User: The target is a clan AA aspartic protease from a Rubrobacteraceae bacterium, and the binder is a nanobody.

Target sequence: MRGRVVADGTEAVLSLGVFDPGRGGGQANVRAVIDTGFTGHVTLPPRVVRSLALPDLGSEELMLADGSTEIASVHRATVEWHGRPRTVPALAIGGDPLVGMALLAGSRLVMDAVPGGEGVIEER

Starting nanobody: QVQLVESGGGLVQAGGSLRLSCAASRSGLFIYLVGWYRQAPGKQRELVADILGNGKINYADSVKGRFTIARDNAKNTAYLQMNSLKPEDTAVYYCNALDTSGNLGFLWGQGTQVTVSS

Structure prediction before any mutation:
């Protein structure tokens, strides 16, 4: 899979296909930030979760980067990962969608950490 | 370590019935959801039925009226009653739950083979 470092050099991003085929939901491609500091699989804005009708599985309490806590709903999502569907828990959190370490597990991340640099996620 | 173990598969003639069981090694594993999936050779794994945390149940169109999903939280067990079986129901059946004991992740059993002969 391929991504890009944004023009200001602060983030690496990729396009991620998201859907849930088991409940008749739609499909979307989201611009997700690769975040190795996030231990989960993915986060999605609540708007995307609603538009795809992703099933609500319950809630989790999260510690945010500023030390505050937030309750986020957990949803079943399917993502296209290395050309295959993969069912993962998604946290409904505002802001940019994130791809975390749980999804990256088993891959090699190679990134040119410069503005416009290429990122590559290889299946290992 | 948390595990899901499916049982109750086997060979059955068309029109027959089977009851699949999924035993969880930890209490509360089916609180958020339980799902049954199946995978036939050369096909992608597909959702057959689920029960969500709010109690809502869904079935794939191909099994509606023939299959019934249930859970018994006191026994840490989920079930799939399969009636009026057809050869196209032949697959490996997997149960699935959300594991919350560490990082969130879906937990899968090893699967149980169901073979429906004509």
């Amino acid at each position: 899979m391929r991504g890009r470092v944004v023009a200001d050099g602060t983030e690496a991003v990729l396009s991620l296909g998201v859907f849930d085929p088991g409940r008749g939901g739609g499909q979307a491609n989201v611009r997700a930030v690769i975040d190795t500091g996030f231990t989960g699989h993915v986060t999605l804005p609540p708007r995307v979760v609603r538009s795809l009708a992703l099933p609500d599985l319950g809630s989790e309490e999260l510690m945010l980067a500023d030390g505050s806590t937030e309750i986020a709903s957990v949803h079943r999502a399917t993502v296209e990962w290395h050309g295959r569907p993969r069912t993962v828990p998604a946290l409904a959190i505002g802001g940019d969608p994130l791809v975390g370490m749980a999804l990256l597990a088993g891959s090699r991340l190679v990134m040119d950490a410069v503005p416009g640099g290429e990122g590559v996620i290889e299946e290992r | 370590q948390v595990q899901l173990v499916e049982s109750g598969g086997g060979l059955v003639q068309a029109g027959g019935s089977l009851r699949l069981s999924c035993a969880a090694s930890r209490s509360g594993l089916f609180i958020y959801l339980v799902g049954w999936y199946r995978q036939a050779p050369g096909k992608q794994r597909e959702l057959v039925a689920d029960i969500l945390g709010n109690g809502k149940i869904n079935y794939a169109d191909s099994v509606k009226g023939r299959f019934t999903i249930a859970r018994d939280n006191a026994k840490n067990t989920a079930y799939l009653q399969m009636n009026s079986l057809k050869p196209e129901d032949t697959a490996v059946y997997y149960c699935n739950a959300l594991d919350t004991s560490g990082n969130l992740g879906f937990l899968w059993g090893q699967g149980t083979q169901v073979t429906v002969s004509s």

Where is the binding site?

Reply: It spans target strands carrying L57 to E60, V74, R76, P85, T87 to P89 and L91, plus loops carrying G22, R23, T39, H41, P55 and D56. Numbering runs sequentially along each chain, without an antibody scheme. All structures and binding changes here are predictions, not measurements.

User: The nanobody's N103, in CDR3, hydrogen bonds to the target's T39. Which way does predicted binding move with N103L?

Reply: Sharply downward, and the model cannot place the mutant reliably. Leucine is similar in size but cannot make that hydrogen bond, which may explain the loss.

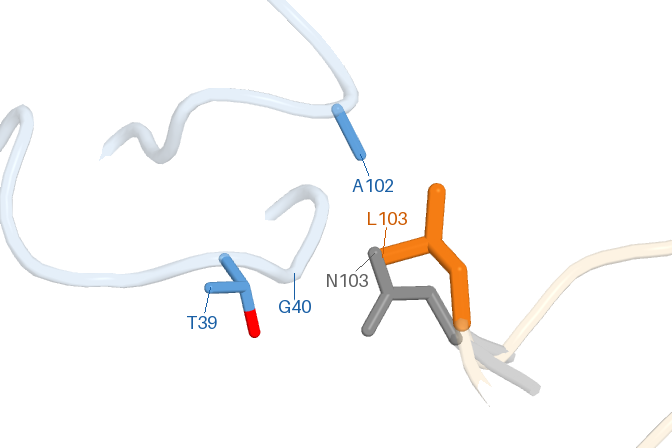
N103L near the target's T39, G40 and A102, with the old side chain gray, the new one orange and target residues blue. Throughout, dashed lines are the polar contacts of just the one model drawn; some don't hold up in repeat predictions, and the text doesn't count them.

User: In CDR2, L52 rests against the target's R23 and P55. Is binding preserved with L52F?

Reply: No, it is predicted to fall steeply, with no dependable binding position. The broad, rigid ring probably fits poorly in a space that suits leucine's compact branch.

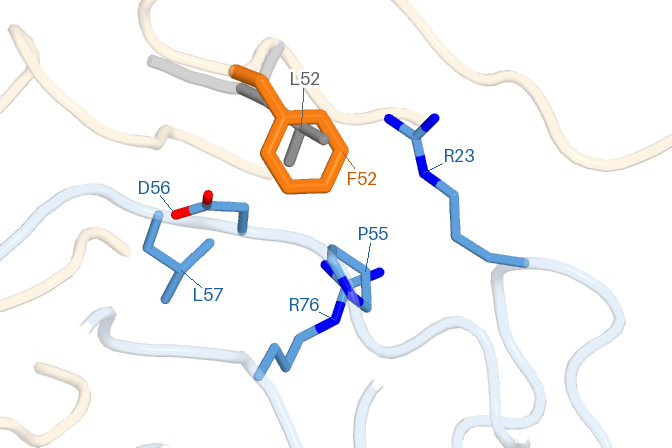
L52F laid onto the earlier design's pose, with the target's R23, P55, D56, L57 and R76.

User: T100 in CDR3 only grazes the target's E60. True or false: the T100F mutant and the starting design bind about equally?

Reply: False; the mutant is predicted to bind far worse, and its placement is uncertain. So slight an original contact explains little. A bulky, nonpolar ring may crowd the acidic E60 or disturb the CDR3 loop.

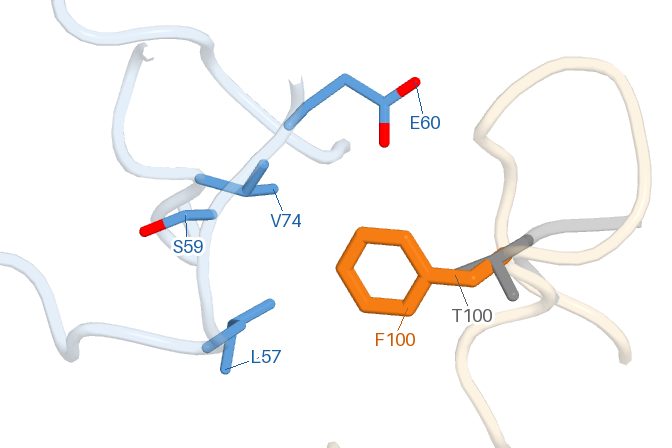
T100F with the target's L57, S59, E60 and V74.

User: D50 in CDR2 forms salt bridges with the target's R23 and R76. Will the target be bound less tightly after D50E?

Reply: Yes, less tightly in the prediction, and without a trustworthy pose. Glutamate keeps the negative charge but is one carbon longer, so meeting both arginines seems to depend on reach as well as charge.

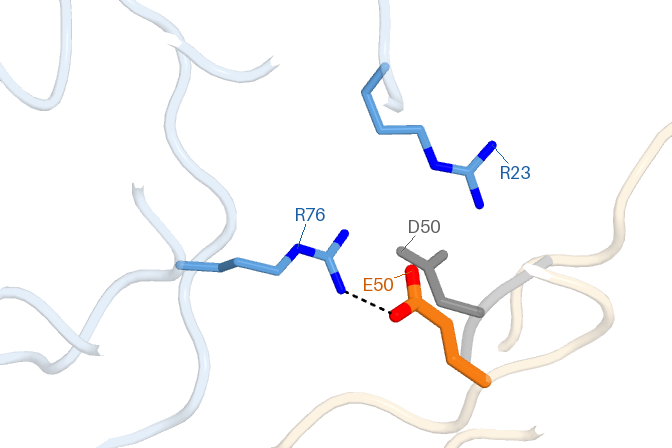
D50E with the target's R23 and R76.

User: L98 in CDR3 lies against the target's L57 and P89. In which direction does L98R shift binding?

Reply: Predicted binding deteriorates greatly, and no convincing complex emerges. Arginine brings a long, charged side chain to a hydrophobic contact, where it would probably be costly to bury.

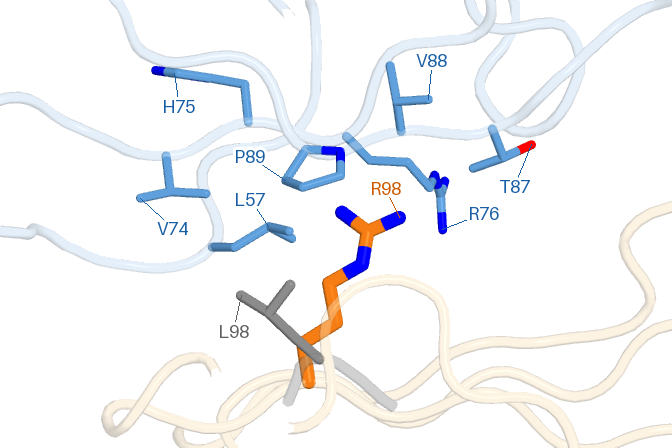
L98R overlaid on the earlier design's pose, with the target's L57, V74, H75, R76, T87, V88 and P89.

User: Back at D50, which pairs with the target's R23 and R76, does binding survive D50S?

Reply: No, computed binding is much reduced, and the pose is unreliable. Serine is short and neutral, so it cannot form either salt bridge. It costs more than glutamate does, suggesting that the charge itself matters.

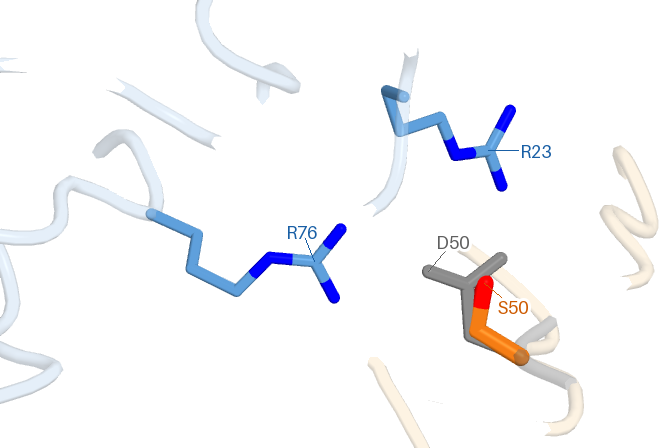
D50S superimposed on the earlier design's pose, with the target's R23 and R76.

User: L104 in CDR3 nestles against the target's E60, V74 and P89, and makes a backbone hydrogen bond to its H41. Is it true that L104V binds about as well as the starting design?

Reply: False; it is expected to bind far worse, and the model finds no clear docking position. Valine is still hydrophobic, but it is shorter and branches nearer the backbone, so it may fail to fill the same space.

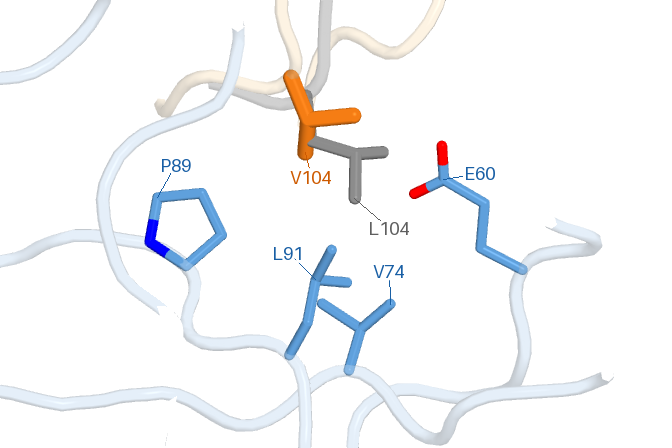
L104V with the target's E60, V74, P89 and L91.

User: Y32 in CDR1 covers the target's L57 and G58 and hydrogen bonds to its E60. Does Y32I loosen binding?

Reply: Yes, predicted binding is far weaker, with the arrangement left in doubt. Isoleucine lacks both the flat ring that lies along the strand and the hydroxyl that can bond to E60. Either loss could be responsible.

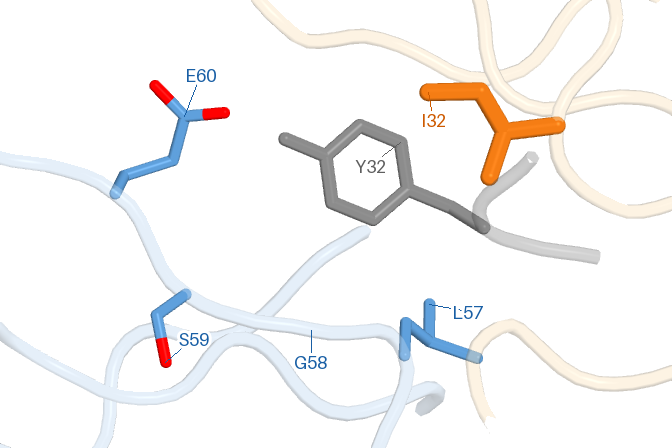
Y32I with the target's L57, G58, S59 and E60.

User: Returning to L52 and its contacts with the target's R23 and P55, which way does binding go with L52M?

Reply: A long way down in the prediction, again without a credible pose. Methionine is close to leucine in volume, but unbranched and more flexible. With phenylalanine also faring badly, this spot appears to need leucine's shape as well as its hydrophobicity.

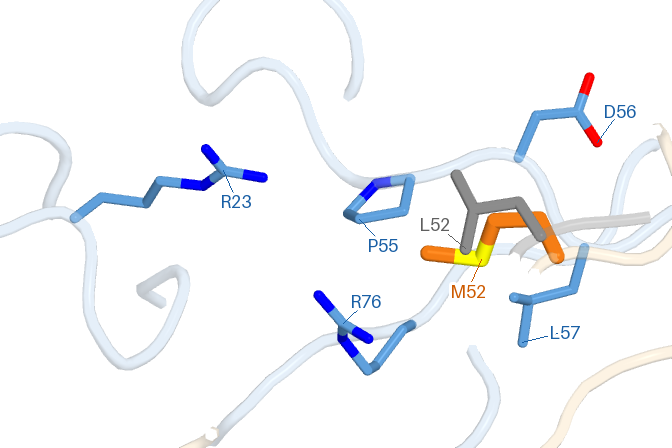
L52M with the target's R23, P55, D56, L57 and R76.

User: K56 in CDR2 just brushes the target's R23. Is binding preserved with K56S?

Reply: Preserved and greatly improved, according to the prediction, so this mutant becomes the current lead. S56 hydrogen bonds to R23 through both backbone and side-chain contacts, and the nanobody's D50 now also packs against that arginine. Replacing lysine probably removes repulsion between positive charges, while the small serine lets R23 settle closer.

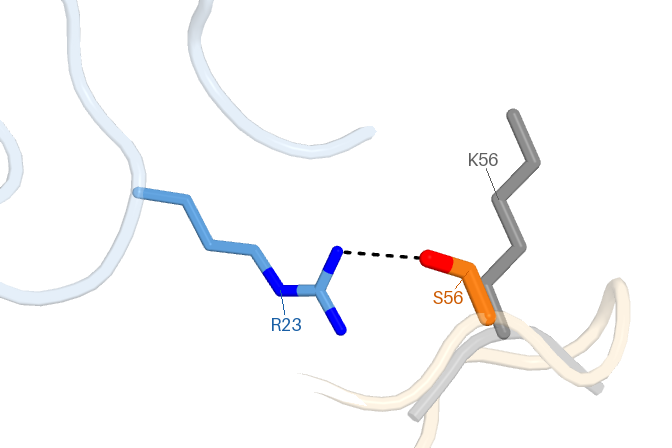
K56S with the target's R23.

User: In the current lead, N58 of CDR2 hydrogen bonds to the backbone of the target's G22 and leans on its R23. True or false: adding N58D leaves binding about equal?

Reply: True, the two are predicted to bind about equally, and the lead keeps N58. D58 loses the hydrogen bond and only skims G22 and R23. Attraction between its negative charge and the arginine may offset the lost contacts.

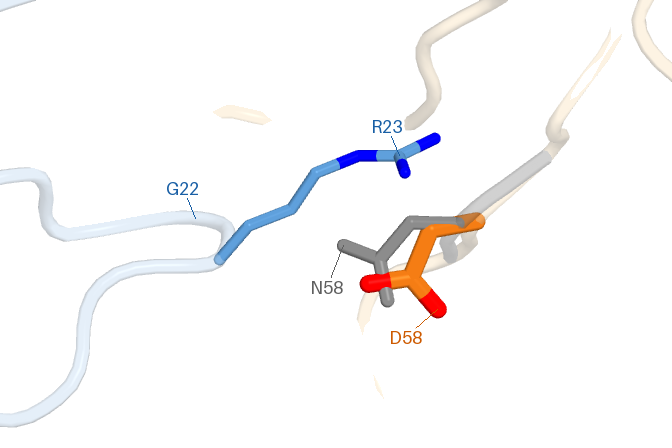
N58D with the target's G22 and R23.

User: The lead's D50 packs against the target's R23 and forms salt bridges with R23 and R76. Will binding be less tight after D50K?

Reply: Yes, far less tight in the model, which cannot settle on a pose. Lysine would replace both salt bridges with likely repulsion from the arginines. Together with glutamate and serine, this points to a need for a short, acidic side chain.

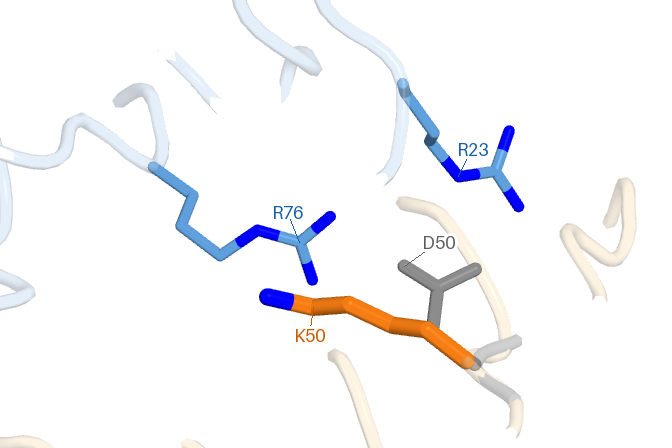
D50K laid onto the earlier design's pose, with the target's R23 and R76.

User: In the lead, L104 sits against the target's E60, V74 and P89. What direction does binding take with L104F?

Reply: Downward: predicted binding deteriorates, and L104 stays. F104 touches the same target residues, so the contacts alone do not explain the drop. Since the smaller valine also loses ground, the space probably suits leucine's size and shape.

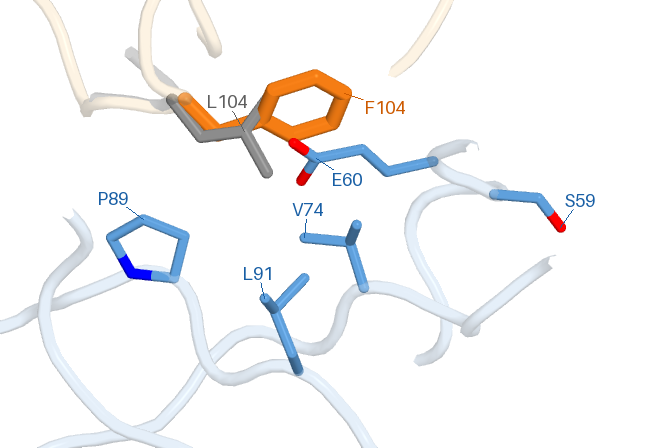
L104F with the target's S59, E60, V74, P89 and L91.

User: G105 in CDR3 makes only glancing contact with the target's H41 and P89. Does binding hold up when G105R is added to the lead?

Reply: It holds and is predicted to improve, making K56S/G105R the current lead. R105 touches H41 and P89 just as lightly, so no new contact of its own accounts for the gain. Replacing flexible glycine might steady the loop between the nanobody's L104 and F106, but that is conjecture.

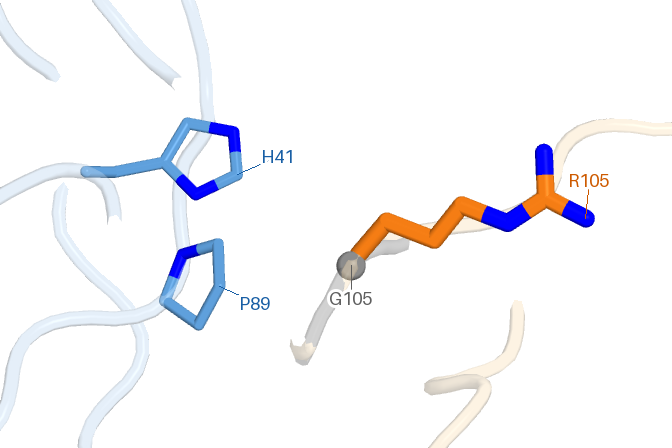
G105R with the target's H41 and P89.

User: In this lead, N58 still bonds to the backbone of the target's G22 and rests on its R23. Is it true that N58D binds about equally on this background?

Reply: True, computed binding is about the same, so the mutation is not carried forward. Here D58 keeps its packing against R23 but again loses the bond to G22. As before, a favorable charge may make up for the missing hydrogen bond.

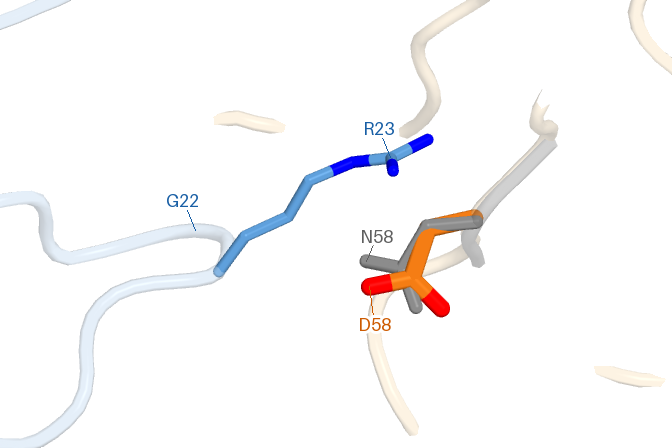
N58D on the K56S/G105R background, with the target's G22 and R23.

User: Which design comes out best overall?

Reply: The K56S/G105R mutant, which is predicted to bind far better than the starting nanobody and has a confidently modelled interface.

Its sequence: QVQLVESGGGLVQAGGSLRLSCAASRSGLFIYLVGWYRQAPGKQRELVADILGNGSINYADSVKGRFTIARDNAKNTAYLQMNSLKPEDTAVYYCNALDTSGNLRFLWGQGTQVTVSS

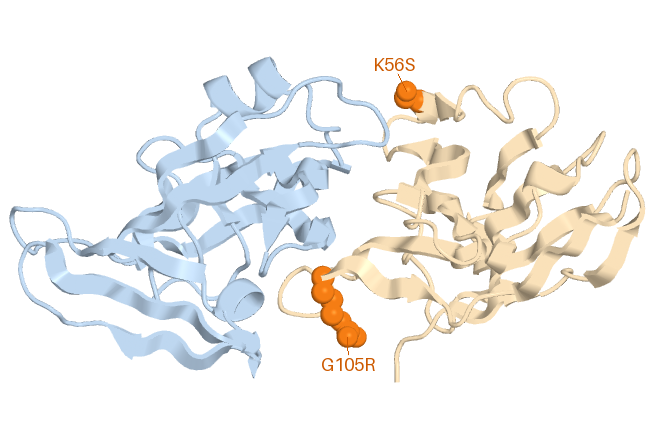
The whole final complex, with the target pale blue, the nanobody pale orange and the side chains that differ from the start as orange spheres.

User: What does this target want from a binder?

Reply: Around the target's R23 and R76, the predictions favor a short acid at nanobody position 50, leucine at 52 and a small polar residue, serine, at 56. Position 58 accepts either asparagine or aspartate.

Along the target's strands, they favor tyrosine at 32, for packing and a hydrogen bond to E60, and leucines at 98 and 104, against the patch around P89. The nanobody's F106 contacts the target's L57, R76 and T87 to P89, while its L33 and L47 meet the target's L57 and G22, respectively. No mutant tests those three positions.

Elsewhere in CDR3, arginine is favored over glycine at 105, for unclear reasons. Asparagine is favored over leucine at 103, although its hydrogen bond to the target's T39 is absent from the final model.

The predictions argue against lysine at 50 or 56 beside the target's arginines, arginine at the hydrophobic position 98, and a bulky ring at 100. Even conservative swaps at 50, 52 and 104 weaken predicted binding, so shape there appears to matter along with chemistry.